The starting design is a 120-residue nanobody modeled against a DUF4326 domain-containing protein from Actinomycetes.

Target: MAPRRIQLRRAAGWRKPEGAVVVARPTRWGNPFRIEPKLGHDRDWAVASFRAFLADPESADLDYPSRDEIRAELAGKDLACWCPLSGPCHADVLLEIANGTD

Starting nanobody: QLQLVESGGGLVQPGGSLRLSCEASGFTDSYYAIGWYRQAPGKQRELVAYIIGSEPILYADSVKGRFTISRDNAKNTVYLQMNSLRPEDTAIYYCAKIDFSRSGPLEIYWGKGTPVTVSS

Predicted starting complex, target first:
């Protein structure tokens, strides 16, 4: 099975599947581009910024895990975040980088 | 000291064009998440256009097809080319640098703004 995005839930009895990695804030995998509606920074902005940021070699002085670290630690693993599966999530970007689909 | 200086604002008739410049100085890296924002009187500041490196990332729906964000070859100036200007484009235009390379919260460093008036 190809690795996929999983939506975290707060429901009683729900448990994260074994081996899935939480990529939501405050983990080190969280998206540093915060949603800020007052500035027009919505979810599309946050995910597009994250994708472009990690793709840009001139942004190597980042406070975020490198593309090599993402591959080493997240390849082959399902990634869990709070974002609805029907919409975009930075976890999609991490899946693409970790599994060579970018 | 890090500075962002906007220029190129002014008074223009509807249908006219302006080119805004955002010149960055005091930065020691080639670091380039730059946004253009605007704020009309009594309204919230809104994102207009956004560029990372040399790649335009986003435009507000209200300006798509009319505005173009770009960066010069020296990498110290970001432009906003504004064509087919309308009265509703009247605002103070700000550039902002978004700093992603640090621990902690996302930081936004604002310019002082350049006013644009589109009026008959």
């Amino acid at each position: 099975m190809a690795p996929r995005r999983i939506q975290l839930r707060r429901a009683a009895g729900w448990r994260k599947p074994e081996g899935a990695v939480v990529v939501a804030r405050p983990t080190r995998w969280g998206n540093p581009f915060r949603i800020e509606p007052k500035l027009g920074h919505d979810r599309d902005w946050a995910v597009a910024s994250f994708r472009a940021f990690l793709a840009d070699p001139e942004s190597a002085d980042l406070d975020y895990p490198s593309r090599d670290e993402i591959r080493a630690e997240l390849a082959g693993k399902d990634l869990a975040c709070w974002c609805p599966l029907s919409g975009p999530c930075h976890a999609d970007v991490l899946l693409e980088i970790a599994n060579g689909t970018d | 000291q890090l500075q962002l200086v906007e220029s190129g604002g002014g008074l223009v008739q509807p249908g006219g064009s302006l080119r805004l410049s955002c010149e960055a100085s005091g930065f020691t890296d080639s670091y380039y998440a730059i946004g253009w924002y605007r704020q009309a009187p009594g309204k919230q500041r809104e994102l207009v256009a956004y560029i990372i490196g040399s790649e335009p990332i986003l435009y507000a729906d209200s300006v798509k097809g009319r505005f173009t964000i770009s960066r010069d070859n020296a990498k110290n100036t970001v432009y906003l080319q504004m064509n087919s200007l309308r009265p509703e484009d009247t605002a103070i235009y700000y550039c902002a640098k978004i700093d992603f390379s640090r621990s902690g919260p996302l930081e936004i460093y604002w310019g002082k703004g350049t006013p644009v008036t589109v009026s008959s």

All structures and binding outcomes here are predictions, with no experimental measurements behind them. Numbering runs sequentially along each chain and follows no antibody scheme.

The nanobody's CDR2 lies along a target helix, with Y50 and L58 against target W45, I52 against target S49 and A52, and I57 against target A48 and A52. In CDR1, Y31 meets target F53, S59 and L62. In CDR3, F100 rests on target F33 and F53, and the S103 backbone hydrogen-bonds to target D63. The framework joins in: Y37 hydrogen-bonds to target H41, L47 and W110 meet target L39, and R71 and K75 form salt bridges with target E58. This design is the current lead.

## Design 1: I52R, F100V, R102H

For the I52R, F100V and R102H variant, we'd expect binding to be far weaker than the current lead's. No reliable pose emerges. Adding charge beside target A52 or shrinking the side chain on target F33 and F53 could be responsible, while binder R102 only grazes target D63 to begin with. The effects cannot be separated.

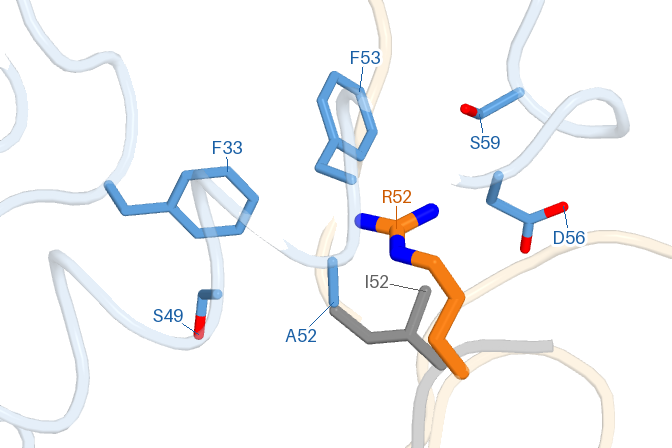
I52R overlaid on the earlier pose near target S49, A52 and F53, with the old side chain gray, the new one orange and target residues blue. Each close-up shows one of several predicted models, with close polar atoms joined by dashes; a bond that most other predictions lack is treated as absent in the text.

## Design 2: I52D, S103V, L106Y

The binder with I52D, S103V and L106Y is predicted to underperform the current lead badly, and its placement is uncertain. Aspartate plausibly suits the largely nonpolar site by target A52 poorly. The CDR3 edits, near target D63, P32 and R34, may also contribute.

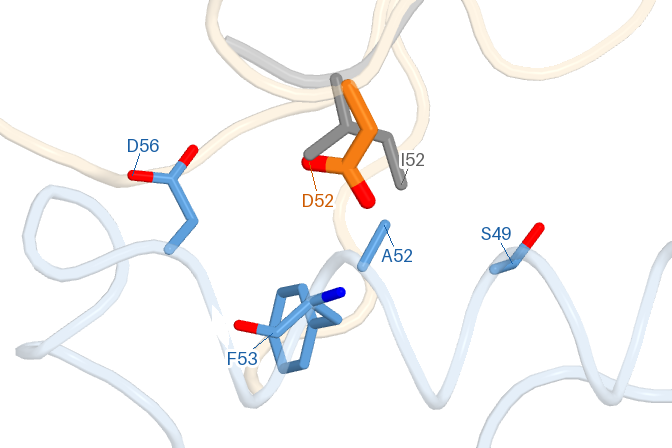
I52D overlaid on the earlier pose, with target S49, A52, F53 and D56.

## Design 3: F100I

Introduce F100I and what you get is no real shift in predicted binding. Isoleucine keeps the contacts with target F33 and F53 and adds P32, so an aromatic ring seems unnecessary here. Binder I98 reaches target W45, while binder R102 settles against target D63 but nears the like-charged target R28. The edit is not kept.

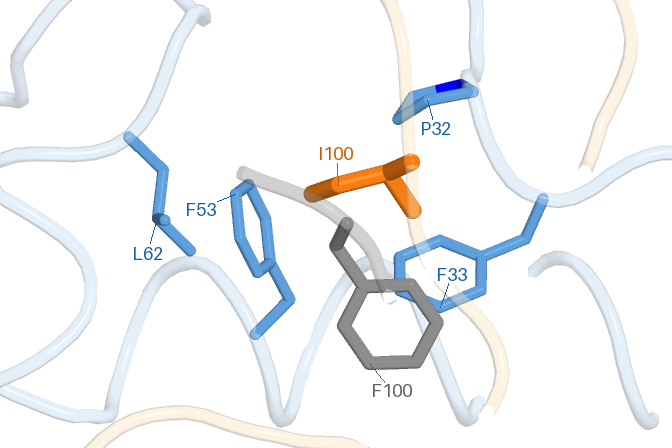
F100I among target P32, F33, F53 and L62.

## Design 4: S101D

What is modeled here is S101D, and it appears to impair binding. The CDR3 serine has no steady target contact, and the variant has no dependable pose, so contacts do not explain the loss. Repulsion from nearby target D61 and D63 is one possibility.

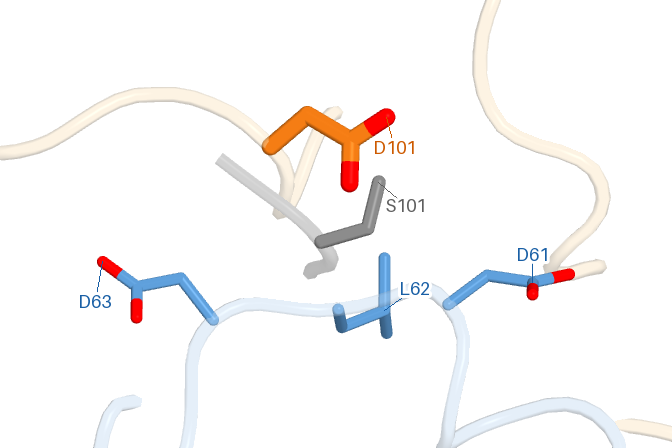
S101D near target D61, L62 and D63.

## Design 5: G104R

In this model, G104R appears to leave the binder no better or worse at binding. Neither residue at this CDR3 position engages the target steadily. Binder R102 gains contact with target D63, while binder Y31 loses target F53. The current lead stands.

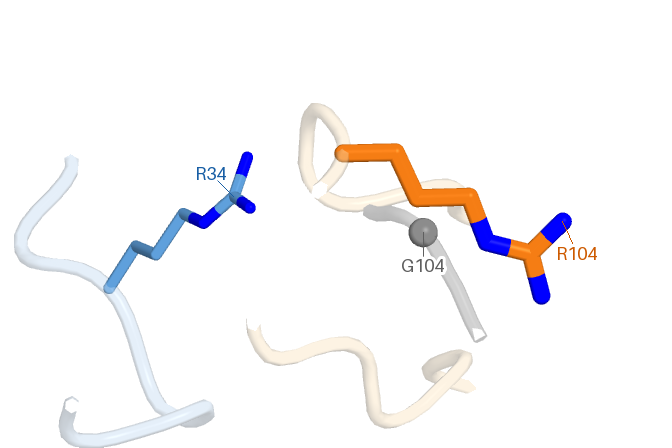
G104R beside target R34.

## Design 6: L58K

With L58K on the binder, predicted affinity rises sharply over the current lead's. Lysine preserves leucine's contact with target W45 and adds a salt bridge to target D42. Binder I57 also reaches that tryptophan. Lysine probably fits because its hydrocarbon stem can lie on the ring while its charged tip meets the acid. This becomes the current lead.

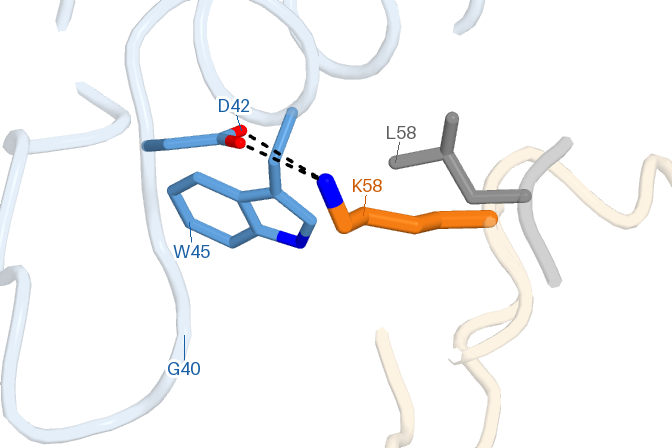
L58K with target G40, D42 and W45.

## Design 7: Y50K, G53Q, I57L

For the Y50K, G53Q and I57L variant, we'd expect much weaker binding than the current lead's. Beforehand, binder Y50 and I57 both touch target W45, and binder G53 skims target D56. Afterward the binder cannot be placed with confidence. Loss of the tyrosine ring is a plausible cause, though it is not isolated here.

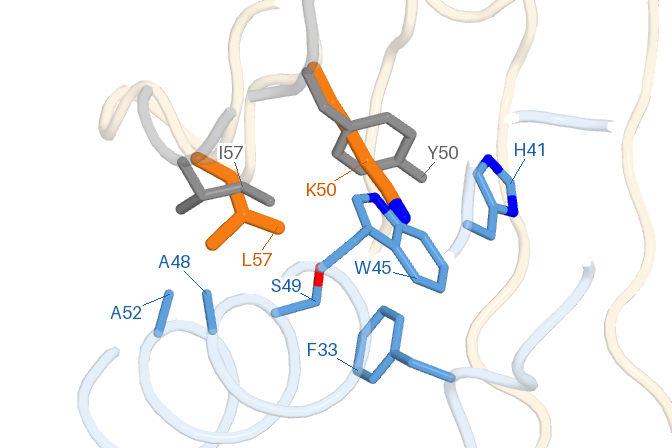
I57L and Y50K overlaid on the earlier pose near target H41, W45 and A48.

## Design 8: I57V, F100W, L106I

The binder with I57V, F100W and L106I underperforms the current lead in the prediction. W100 spreads over target F33, A52 and F53 and hydrogen-bonds to target D56, and position 106 extends its reach from target P32 to F33 and F53. However, the pose shifts, V57 lets go of target W45 and A48, and binder D29 approaches the like-charged target D56. The bulkier tryptophan may win its contacts by displacing others.

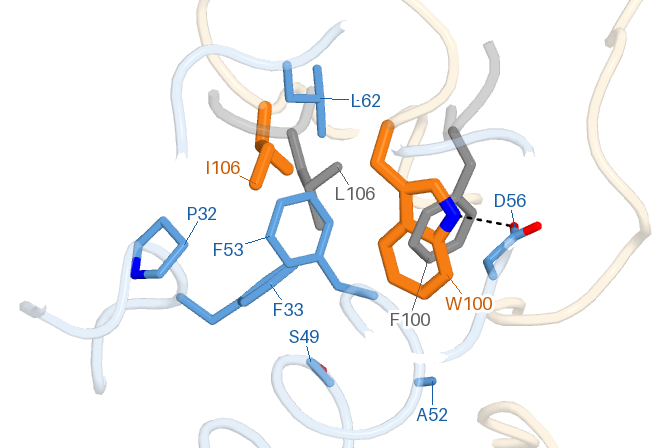
F100W and L106I near target P32, F33, F53 and D56, with the old binder overlaid on the new pose.

## Design 9: Y50M

Introduce Y50M and what you get is a steep decline in predicted binding. Methionine still touches target W45, but binder I57 no longer does. Binder L47 also loses target G40, and binder Y31 loses its hydrogen bond to target D56. The flat, rigid tyrosine may brace the wider interface in a way that a flexible chain cannot.

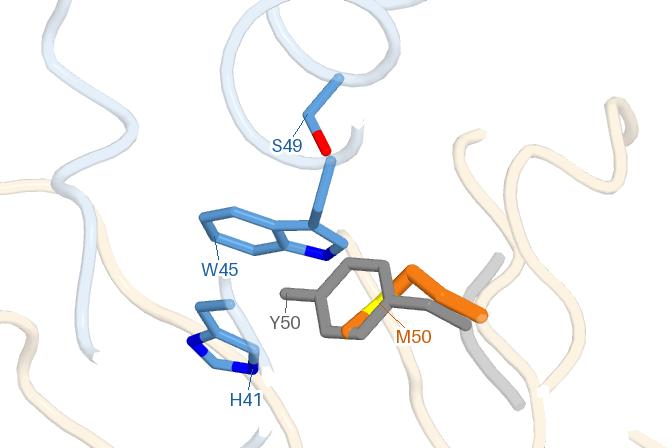
Y50M with target H41, W45 and S49.

## Design 10: Y31F, I52V, I57L

Modeled here are Y31F, I52V and I57L, which together appear to impair binding severely. Without its hydroxyl, position 31 loses the hydrogen bond to target D56 and keeps only target F53 from a broad patch. V52 retains target S49 and A52 but loses F33, and L57 leaves target W45 for S49 and A52. Any of these changes could carry the cost.

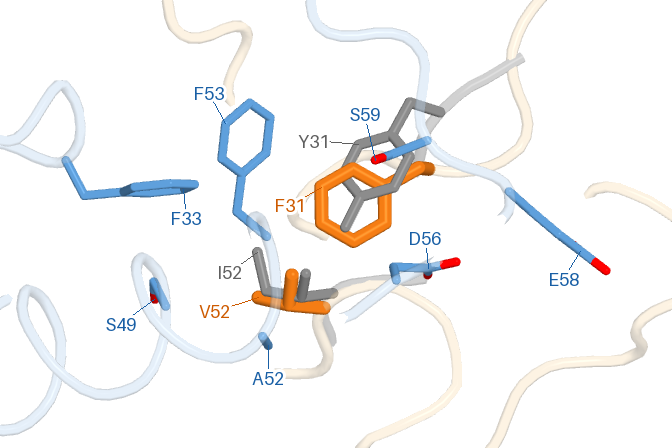
Y31F and I52V near target F33, A52, F53 and D56.

## Design 11: L106M

In this model, L106M appears to leave binding about where it is. Methionine keeps leucine's contact with target P32 and extends to F33, but the extra nonpolar contact brings no evident benefit. The edit is not carried forward.

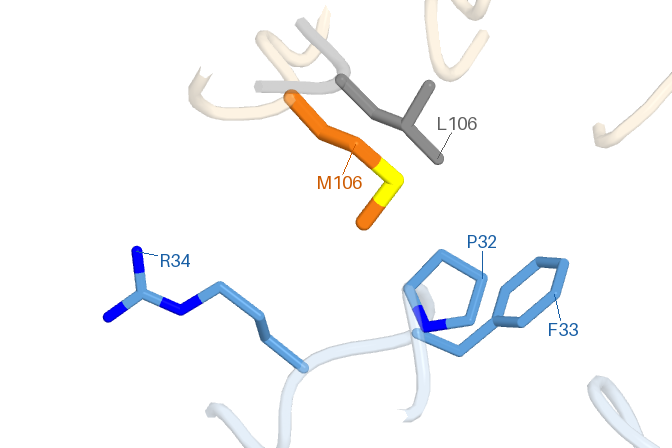
L106M beside target P32, F33 and R34.

## Design 12: K58S

With K58S on the binder, computed affinity falls below the current lead's. Serine loses the salt bridge to target D42 and hardly reaches target W45, which binder I57 also releases. This fits a need for both length and positive charge.

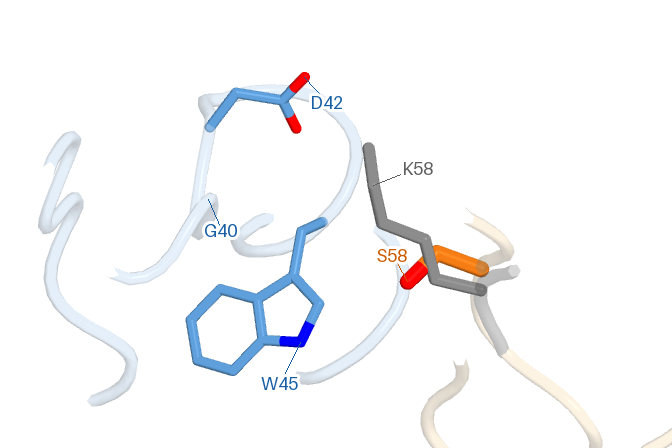
K58S with target G40, D42 and W45.

## Design 13: Y50I

For the Y50I variant, we'd expect binding to be far weaker than the current lead's. No trustworthy pose remains once the tyrosine against target W45 is replaced. As with methionine, hydrophobicity alone seems a poor substitute.

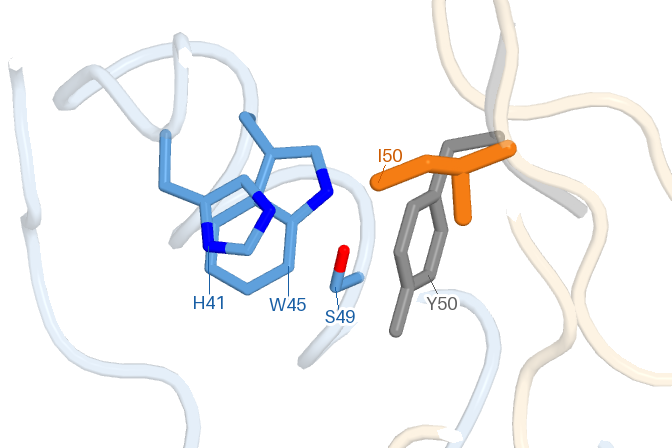
Y50I with target H41, W45 and S49.

## Design 14: K58F

The binder with K58F is predicted to fall far short of the current lead. Phenylalanine cannot form the salt bridge to target D42 and only brushes target W45. Binder I57 loses target W45 and A48, and binder Y31 loses its hydrogen bond to target D56. The ring probably fits badly where a slender chain lies comfortably.

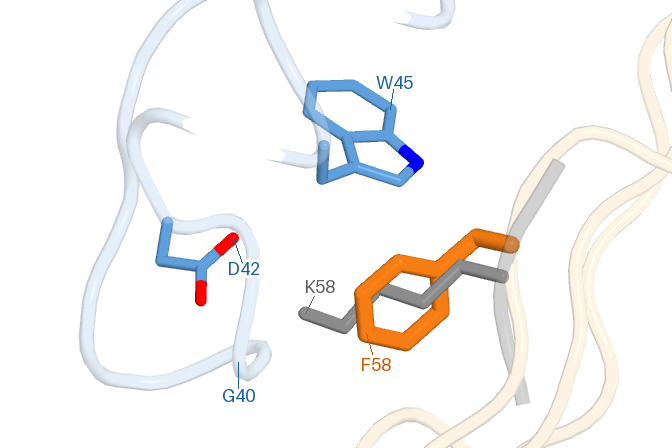
K58F with target G40, D42 and W45.

## Design 15: Y50A, I52M, G53E

Introduce Y50A, I52M and G53E and what you get is a large drop in predicted binding, with no settled pose. Alanine removes the ring beside target W45, methionine reshapes the side chain facing target F33, S49 and A52, and glutamate brings an acid near target D56. The other losses at position 50 make Y50A a likely contributor.

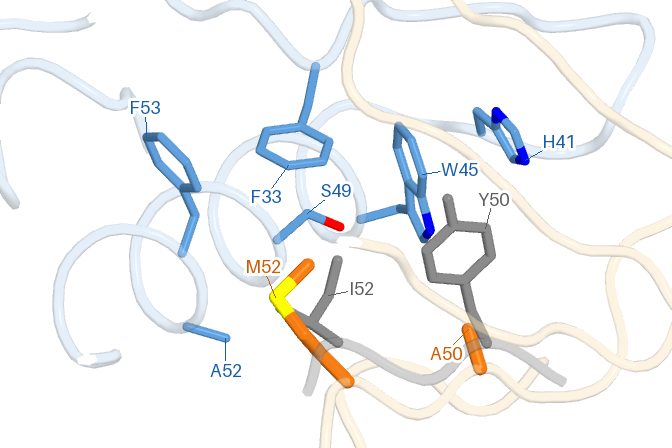
I52M and Y50A near target F33, W45, S49 and A52.

## Design 16: Y31F, I52V, F100I

What is modeled in this case is Y31F with I52V and F100I, and the combination appears to enhance binding. F31 gives up steady target contact, but neighboring binder Y32 takes over target S59 and L62. V52 holds target F33, S49 and A52 and adds F53, while I100 keeps target F33 and trades L62 for P32 and F53. Binder K58 gains a hydrogen bond to the target G40 backbone, though binder I57 leaves target W45.

Y31F and I52V fare badly alongside I57L, and F100I alone is neutral on the starting design, so the benefit seems to depend on context. This becomes the current lead.

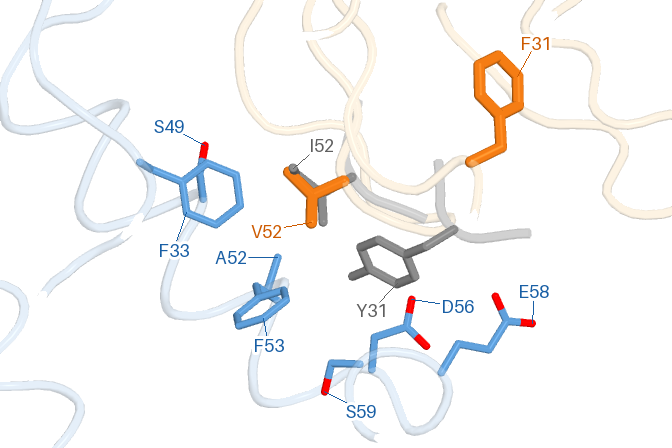
I52V and Y31F near target F33, A52, F53 and S59.

## Design 17: I34M, G53N, G104L

In this model, I34M, G53N and G104L appear to leave the binder worse at binding the target. Binder position 34 still lacks steady contact, and 53 remains marginal. Position 104 exchanges a backbone hydrogen bond to target R34 for contact with target L62. The pose shifts: binder F31 engages target F33, A52 and F53, but binder Y32 loses target S59 and L62, and V52 loses target F33. Replacing the glycines may restrict useful loop shapes.

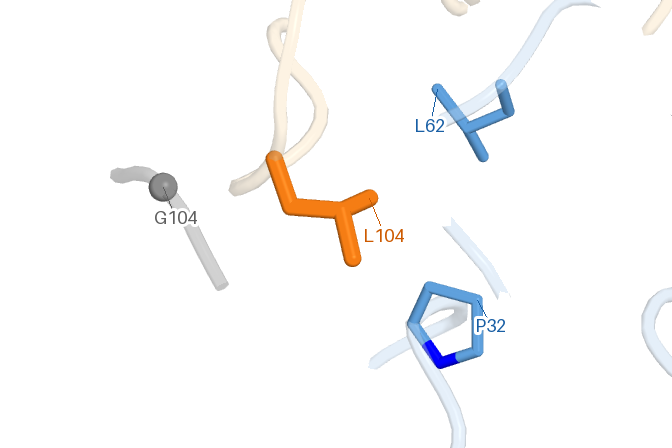
G104L near target P32 and L62, with the old binder overlaid on the new pose.

## The resulting design

Design 16 is the best overall. It carries Y31F, I52V, L58K and F100I, has a confidently modeled interface, and is predicted to bind far better than the start.

Final nanobody: QLQLVESGGGLVQPGGSLRLSCEASGFTDSFYAIGWYRQAPGKQRELVAYIVGSEPIKYADSVKGRFTISRDNAKNTVYLQMNSLRPEDTAIYYCAKIDISRSGPLEIYWGKGTPVTVSS

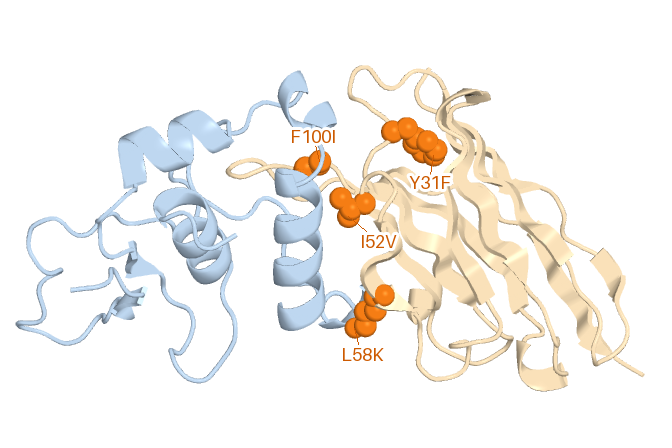
The whole final complex, with the target pale blue, the binder pale orange and side chains that differ from the start as orange spheres.

## What this target wants

The predictions most clearly favor binder Y50 and K58 around target W45. Lysine both lies against the ring and pairs with target D42, and leucine, serine and phenylalanine all do worse. Every design that replaces Y50 does far worse.

At the nonpolar patch around target F33, A52 and F53, the predictions favor modest hydrophobic side chains, with binder V52 and I100 doing best in combination with F31. Around that core, binder Y32 hydrogen-bonds to the backbone of target E58 and S59, and binder Y37 to target H41. Binder R71 and R102 form salt bridges with target E58 and D63, respectively. These surrounding positions are not tested individually.

The predictions argue against an acid at binder position 101. More tentatively, since the evidence comes from combined edits, they also disfavor charge at 52, tryptophan at 100, and replacing I57 or G53. Added contacts appear to help most when the existing fit against the target helix is preserved.